The target is a DUF2505 domain-containing protein from Nocardia: MARRLDYSARYPLRTTAEVYAAMTNREHWDARIEELRKHSPNDIIGLDAGDDGITVELRHVLPRDTLPDMAQMVVHKDMVITRRETYGPFGPEVTGEYSAEIPGSPGTLGGTMRLFPTDTGCTLRISSHAQVHVPFFGRRLEQLMLVNLVDLFRIEAEVTKNWLDQRHPVG

The starting design is a 70-residue minibinder: MKKEKKKKMLKILIEMFEEYLEKKEKQLEKLRKKRRGGDVKSFIKWMALFMSLFVGVLAFDKLLKKILNQ

In silico complex, binder last:
């Protein structure tokens, strides 16, 4: 079975409509990747939002010449990570999924998302799964990836929260 | 002969990657503790280390396959 880990991004005093609207907004996604762009190519490849839902595709490039010499002996192209997120149509609860891919990598990383209201605001719950198909280290790598992915999600939730606060101050 | 050399190469690769992972685990945990303070500079360092983990895994997989196909 794939190793799994859950994270809940809480948005106090925000509605699911406000969070969903942020996911349709290119400026919100620009805010998500703003700091990363300072260090390597990061792009919004696509953002499509409509009555059927939201699809966003992000691309992160780690140039080959920034790798240690030993890694360059076996990595012959720039490393490209493609992250895709989809959200269904807006409703009482919104479902979604994400994936992160590196071509040729020996594994999978992705998950499902639920956006739902709570008594004090709303929550985006992310249920992640990882499989790494390498001998001896697969389970250890799965755990290492998932634990650190939760940290990424926490930081991204803070960006979304701050973006919303700037546009729609509470109080 | 080839079998003996192949086994030695595999052992070296596994030991090198074990040390690599131990180093990365320690580095990521240290930055994880710092980032709980909301420091943007620590986030950038964490992202670079997280990305380098994927590089290491890809390199290990390629080297392993190269050894096994000899």
């Amino acid at each position: 079975m794939a190793r799994r880990l859950d994270y809940s991004a809480r948005y106090p005093l925000r509605t699911t409509a406000e969070v969903y609207a942020a996911m349709t907004n290119r400026e919100h996604w620009d805010a998500r990747i703003e700091e990363l762009r300072k260090h390597s190519p990061n792009d919004i490849i696509g953002l499509d939002a409509g009555d059927d839902g939201i699809t966003v595709e992000l691309r992160h490039v780690l140039p080959r010449d920034t790798l240690p010499d030993m890694a360059q002996m076996v990595v012959h192209k720039d490393m490209v990570i493609t992250r895709r997120e989809t959200y269904g149509p807006f409703g009482p609860e919104v479902t979604g999924e994400y994936s992160a891919e590196i071509p040729g990598s020996p594994g999978t990383l992705g998950g499902t998302m639920r956006l739902f209201p709570t008594d004090t605001g709303c929550t985006l719950r992310i249920s992640s799964h990882a499989q790494v198909h390498v001998p001896f280290f697969g389970r250890r790598l799965e755990q290492l990836m998932l634990v650190n992915l939760v940290d990424l999600f926490r930081i991204e939730a803070e960006v979304t929260k701050n973006w919303l606060d700037q546009r729609h101050p509470v109080g | 002969m080839k079998k003996e050399k192949k086994k030695k190469m595999l052992k070296i690769l596994i030991e090198m990657f074990e040390e690599y992972l131990e180093k990365k685990e320690k580095q990521l945990e240290k930055l994880r503790k710092k980032r709980r303070g909301g420091d943007v500079k620590s986030f950038i360092k964490w992202m670079a280390l997280f990305m380098s983990l994927f590089v290491g895994v890809l390199a290990f997989d390629k080297l392993l396959k190269k050894i096994l196909n000899q």

The target's site is largely hydrophobic. Helices supply Leu36, Met70, Phe137, Leu141, Met145 and Leu152, strands add Leu62 and Ile81, and loops add Pro106 and Pro135. Its polar residues include His60, Arg140, Asn148, Asp151 and Arg154. The binder meets this surface with two helices joined by a loop.

Every structure and outcome here is a prediction, with no binding measurement behind it. All swaps are in the binder, and each variant is compared with the parent sequence, the best design so far.

Q: What does Phe50 to Leu do in the second helix?

A: The variant ranks about the same, so the parent stays. Both side chains rest against the target's Asn148, suggesting that a smaller hydrophobic group can do the ring's job.

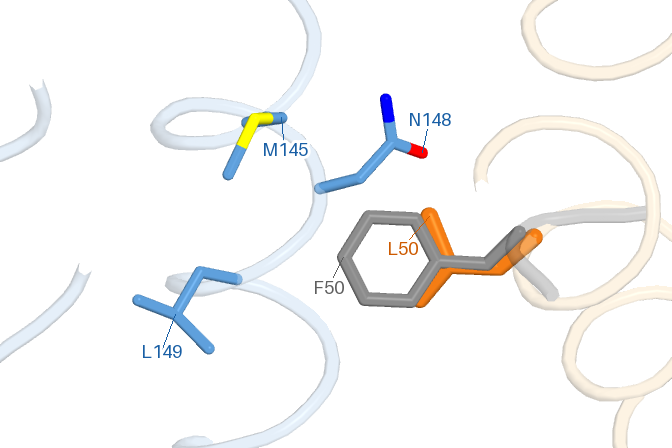
Phe50 to Leu near the target's Met145, Asn148 and Leu149, with the old side chain gray, the new one orange and target residues blue. The close-ups each come from a single predicted structure, whose polar contacts are dashed; a bond that most other predictions lack is treated as absent in the text.

Q: How do Met16 to Tyr, Glu25 to Gly, Arg35 to Gln and Val57 to Glu fare together?

A: They rank far worse, and no reliable complex is predicted. In the parent, Glu25 forms a salt bridge with the target's Arg140, and Val57 touches its Pro106 and Leu141. Removing that bridge or burying a charge could each be costly, but the effects cannot be separated.

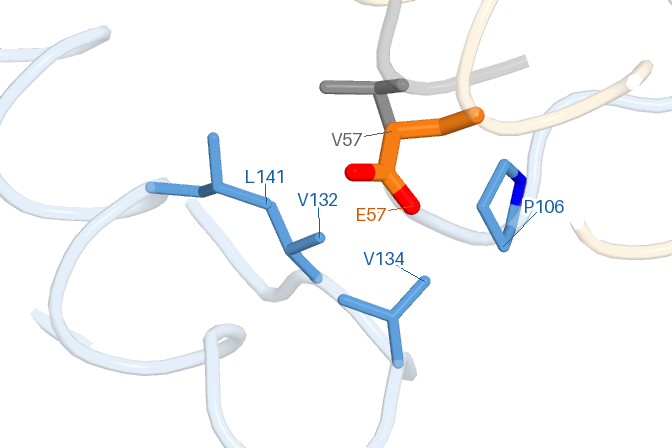
Val57 to Glu, overlaid on the earlier pose, near the target's Pro106, Val132, Val134 and Leu141.

Q: What about Leu64 to Glu, late in the second helix?

A: This swap is computed to be unfavorable. Leucine lies against the target's Pro135, whereas glutamate only grazes Pro135 and Phe136, and the binder shifts. A charge probably suits this nonpolar loop poorly.

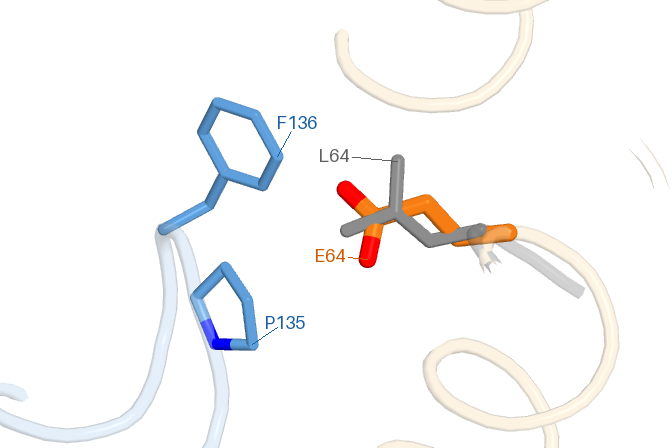
Leu64 to Glu beside the target's Pro135 and Phe136, with the old binder overlaid on the new pose.

Q: How does Arg32 to Gln fare in the first helix?

A: It ranks worse. Arginine's salt bridge to the target's Asp151 gives way to hydrogen bonds with Asn148 and Asp151, which apparently do not make up for the charge pair.

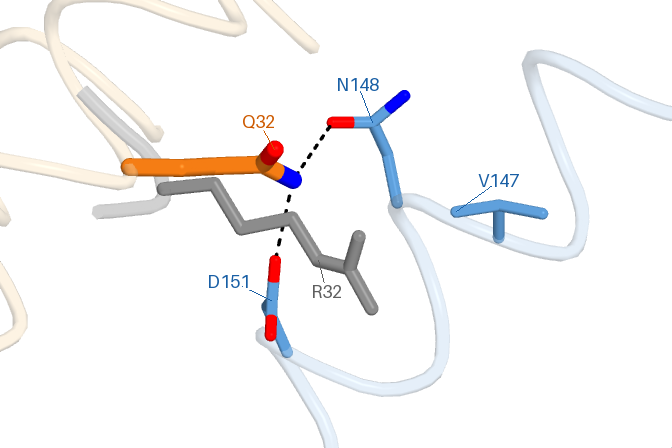
Arg32 to Gln near the target's Val147, Asn148 and Asp151.

Q: What follows from Met51 to Gln, midway along the second helix?

A: The variant ranks far better and becomes the parent. Methionine touches the target's His60, Leu62 and Ile81, and glutamine keeps only the latter two. Elsewhere, the binder's Phe17 and Tyr20 reach the target's Met70, and Leu28 reaches its Val147. The first helix may sit better, though the local contacts do not explain so large a gain.

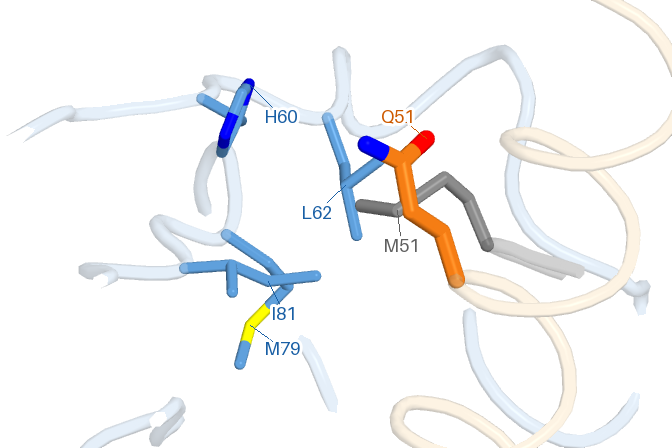
Met51 to Gln near the target's His60, Leu62, Met79 and Ile81.

Q: What does Trp46 to Gly do in the same helix?

A: The result ranks far worse. Tryptophan covers the target's Asn148, Asp151, Leu152 and Ile155, with a backbone hydrogen bond to Asn148, while glycine holds no lasting contact. Lost packing is a plausible cause in this parent.

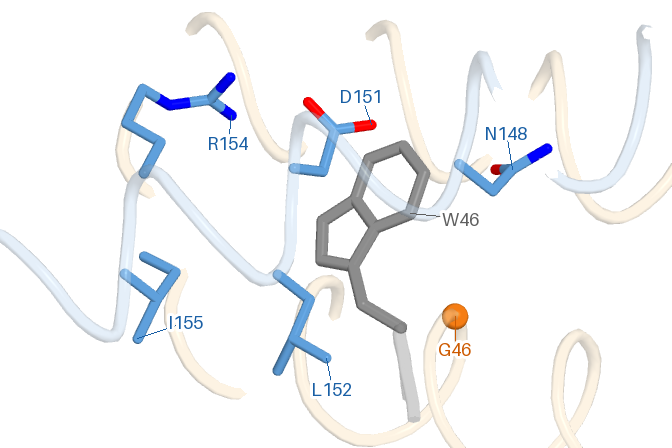
Trp46 to Gly near the target's Asn148, Asp151, Leu152 and Ile155.

Q: How do Phe17 to Leu, Lys41 to Pro, Leu53 to Phe and Asp61 to Phe combine?

A: They are computed to be strongly unfavorable, leaving no trustworthy pose. Proline may disturb the second helix. The new rings may also crowd the target's Leu144 and Met145, where Leu53 sits, or its Pro106, where Asp61 sits.

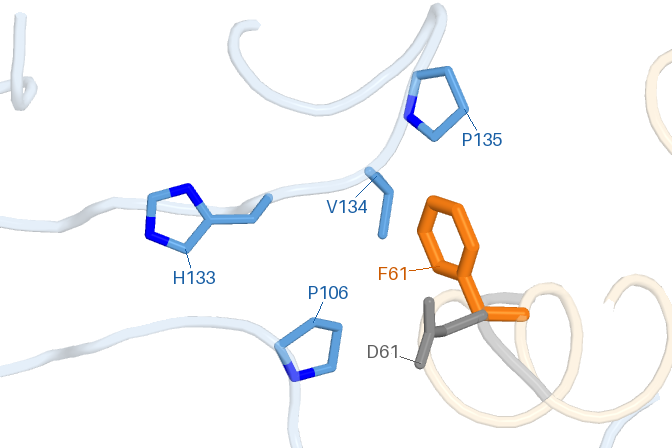
Asp61 to Phe, overlaid on the earlier pose, near the target's Pro106, His133, Val134 and Pro135.

Q: What about Gly37 to Asn in the connecting loop?

A: It ranks worse. Glycine just brushes the target's Arg154 and Glu158, and asparagine makes no stable contact. The loop may benefit from glycine's backbone freedom.

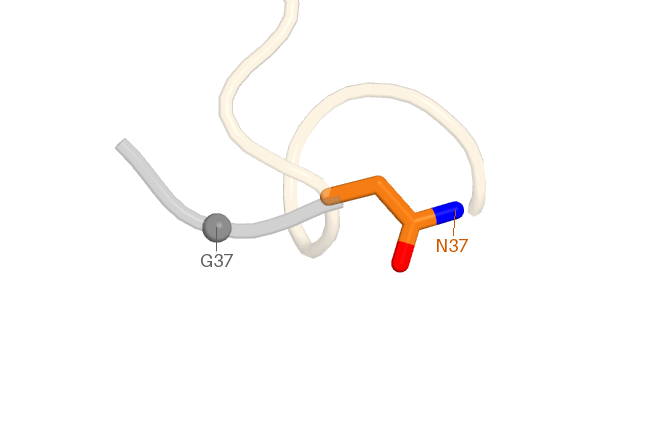
Gly37 to Asn, with the old binder overlaid on the new pose and no target residue near enough to draw.

Q: What comes of Ile14 to Asn, Phe17 to Met, Tyr20 to Phe and Val57 to Ala?

A: Together they are computed to be favorable, and all four pass into the new parent. Met17 keeps the old ring's contacts with the target's Met70, Phe137 and Leu141, and Phe20 stays on its Pro68 and Met70. Asn14 retains only the target's Phe137, and Ala57 only its Leu141. Less bulk may let the helices settle, but no single swap can take the credit.

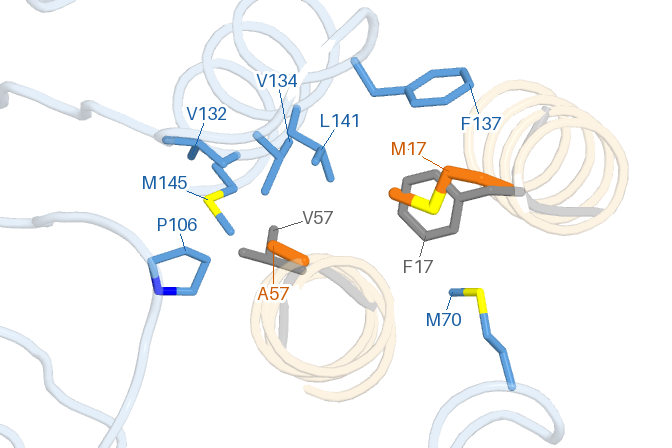
Val57 to Ala and Phe17 to Met near the target's Met70, Pro106, Phe137 and Leu141.

Q: And Leu28 to Val, Arg36 to Phe, Ala57 to Val and Leu63 to Met?

A: This variant ranks worse. Val57 regains the target's Pro106 and Val132, but Val28 scarcely reaches its Val147, Phe36 loses a backbone hydrogen bond to its Arg154, and Met63 loses its Met73. Any of these changes could contribute.

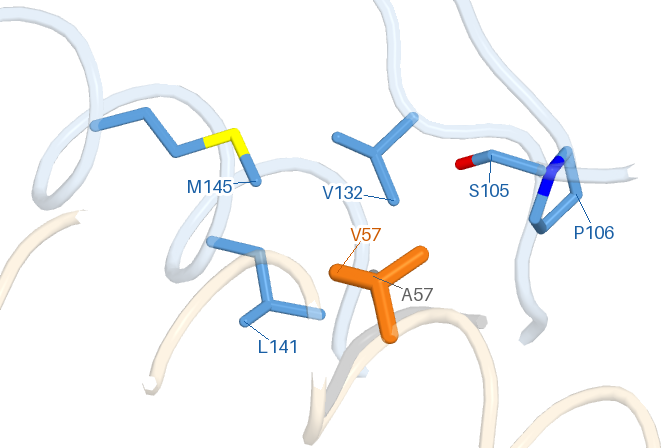
Ala57 to Val near the target's Pro106, Val132 and Leu141.

Q: What happens with Phe20 to Gly, Gly37 to Asn, Gln51 to Leu and Ala59 to Arg?

A: The set ranks far worse, and its placement is uncertain. It removes the ring lying on the target's Pro68 and Met70, and puts a long charged chain where alanine fits against its Met70 and Ala71. Asn37 was already unfavorable alone, so Leu51 cannot be judged separately.

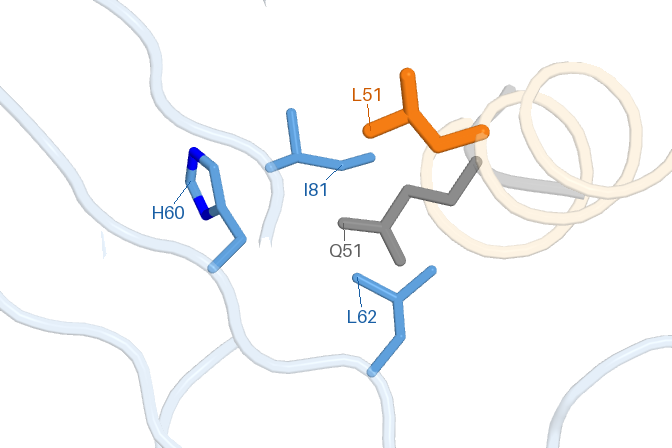
Gln51 to Leu, overlaid on the earlier pose, near the target's His60, Leu62 and Ile81.

Q: How do Leu49 to Phe, Phe54 to Met, Phe60 to Leu and Lys62 to Glu fare along the second helix?

A: The combination is computed to be strongly unfavorable. Positions 49, 60 and 62 keep their partners, but Met54 loses the target's Leu109 and Met145 while gaining its Ile81. Phenylalanine may fill that pocket better, although this variant does not isolate it.

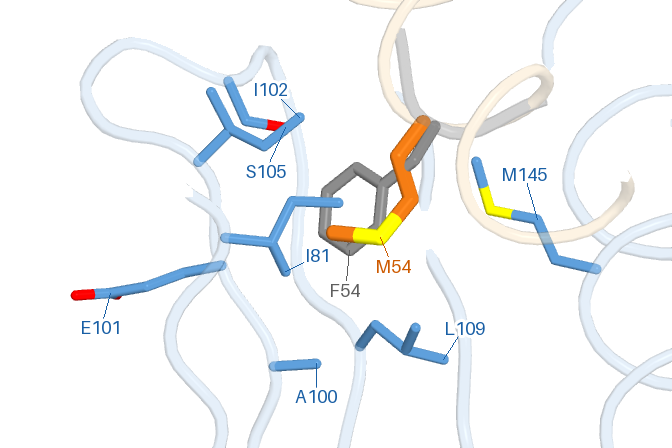
Phe54 to Met near the target's Ile81, Ile102, Leu109 and Met145.

Q: What does Ile44 to Phe do, early in that helix?

A: The ranking is essentially unchanged, and the parent is kept. Isoleucine touches the target's Glu35, Leu36 and His39. The ring keeps only His39, while the binder's Phe43 picks up the target's Glu35, perhaps compensating.

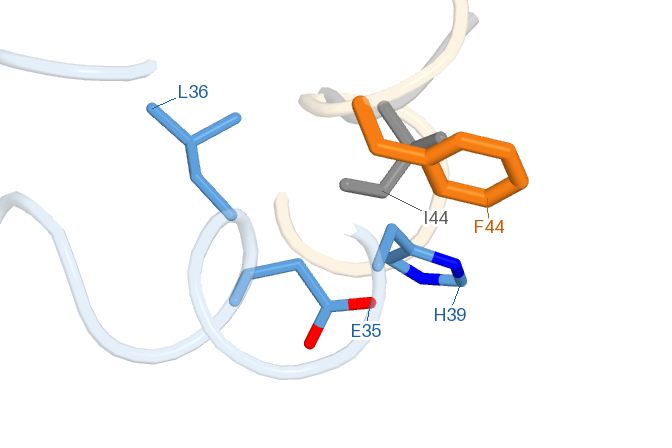
Ile44 to Phe near the target's Glu35, Leu36 and His39.

Q: What about Phe20 to Trp, Phe43 to Gln, Leu49 to Trp and Leu58 to Ala?

A: They rank far worse. Phe43 spans the target's Leu36, Leu152, Ile155 and Glu156, whereas glutamine reaches only Ile155. Ala58 hardly touches the target's Met79, and Trp20 trades its Pro68 for Leu141. Thinner hydrophobic packing is a likely contributor.

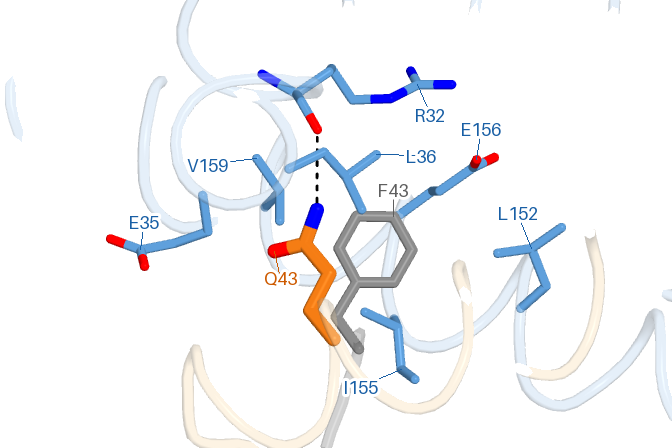
Phe43 to Gln near the target's Leu36, Leu152, Ile155 and Glu156.

Q: What follows from Asp39 to Trp, Phe54 to Val, Leu58 to Gln and Ala59 to Asn?

A: This variant ranks far worse, with no dependable pose. Valine probably underfills the pocket by the target's Ile102, Leu109 and Met145, while polar groups replace nonpolar ones facing its Met79 and Met70.

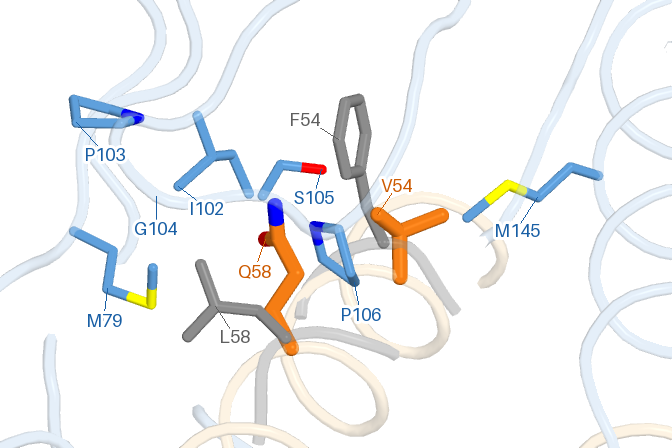
Phe54 to Val and Leu58 to Gln, overlaid on the earlier pose, near the target's Met79, Ile102 and Met145.

Q: How does Arg36 to Met fare in the loop?

A: It ranks level with the parent, which stays. The backbone hydrogen bond to the target's Arg154 fades to a glancing contact, and the binder's Arg35 loses its salt bridge to the target's Asp151. Less positive charge near Arg154 may offset these losses.

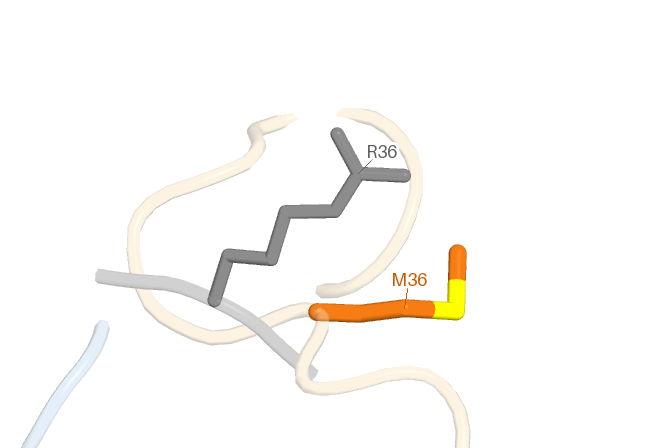
Arg36 to Met, with the old binder overlaid on the new pose and no target residue near enough to draw.

Q: What does Trp46 to Gly do in the present parent?

A: This time it ranks about the same, and is not carried forward. Glycine again gives up the broad packing, only skimming the target's Asn148 and Leu152. Small gains elsewhere, such as the binder's Leu53 on the target's Leu141, do not clearly explain the difference. The swap's cost appears to depend on the surrounding sequence.

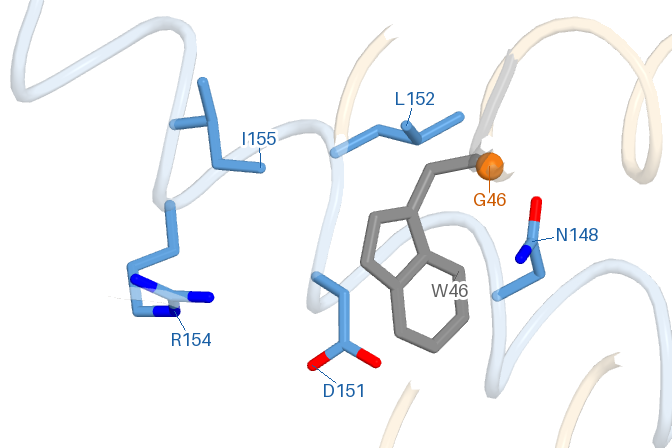
Trp46 to Gly near the target's Asn148, Asp151, Leu152 and Ile155.

Q: What about Phe60 to Tyr in the second helix?

A: The swap is computed to be roughly neutral, so the parent stands. Either ring lies against the target's Val134 and Phe137, and the added hydroxyl seems to matter little.

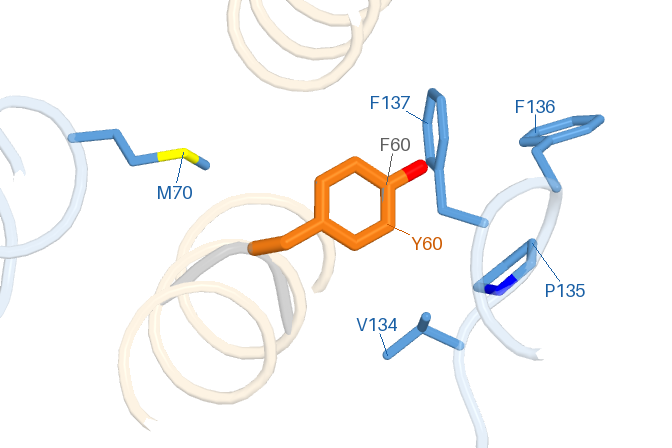
Phe60 to Tyr near the target's Val134, Pro135 and Phe137.

The best design carries Asn14, Met17, Phe20, Gln51 and Ala57. It ranks far better than the start, with a confidently predicted interface: MKKEKKKKMLKILNEMMEEFLEKKEKQLEKLRKKRRGGDVKSFIKWMALFQSLFVGALAFDKLLKKILNQ

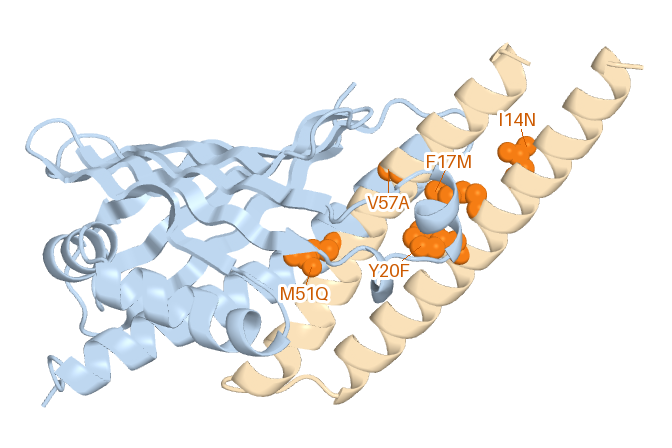
The final complex, with the target pale blue, the binder pale orange and side chains that differ from the start as orange spheres.

The predictions favor a mostly hydrophobic second helix, with Phe43 over the target's Leu36 and Leu152, Phe54 by its Ile102 and Met145, and Leu58 on its Met79. They also favor small side chains at binder positions 57 and 59, and Met17 and Phe20 against the target's Met70. All these preferences rest on grouped swaps.

Single swaps give clearer guidance: glutamine over methionine at binder position 51, arginine at 32 near the target's Asp151, glycine at 37, and leucine at 64 on its Pro135. Positions 44, 50 and 60 tolerate the similar side chains tried, while Trp46 is prudent to keep because its loss is costly in one parent. The predictions argue against charges on the nonpolar patches, stripping large side chains from the central packing, and stiffening the connecting loop.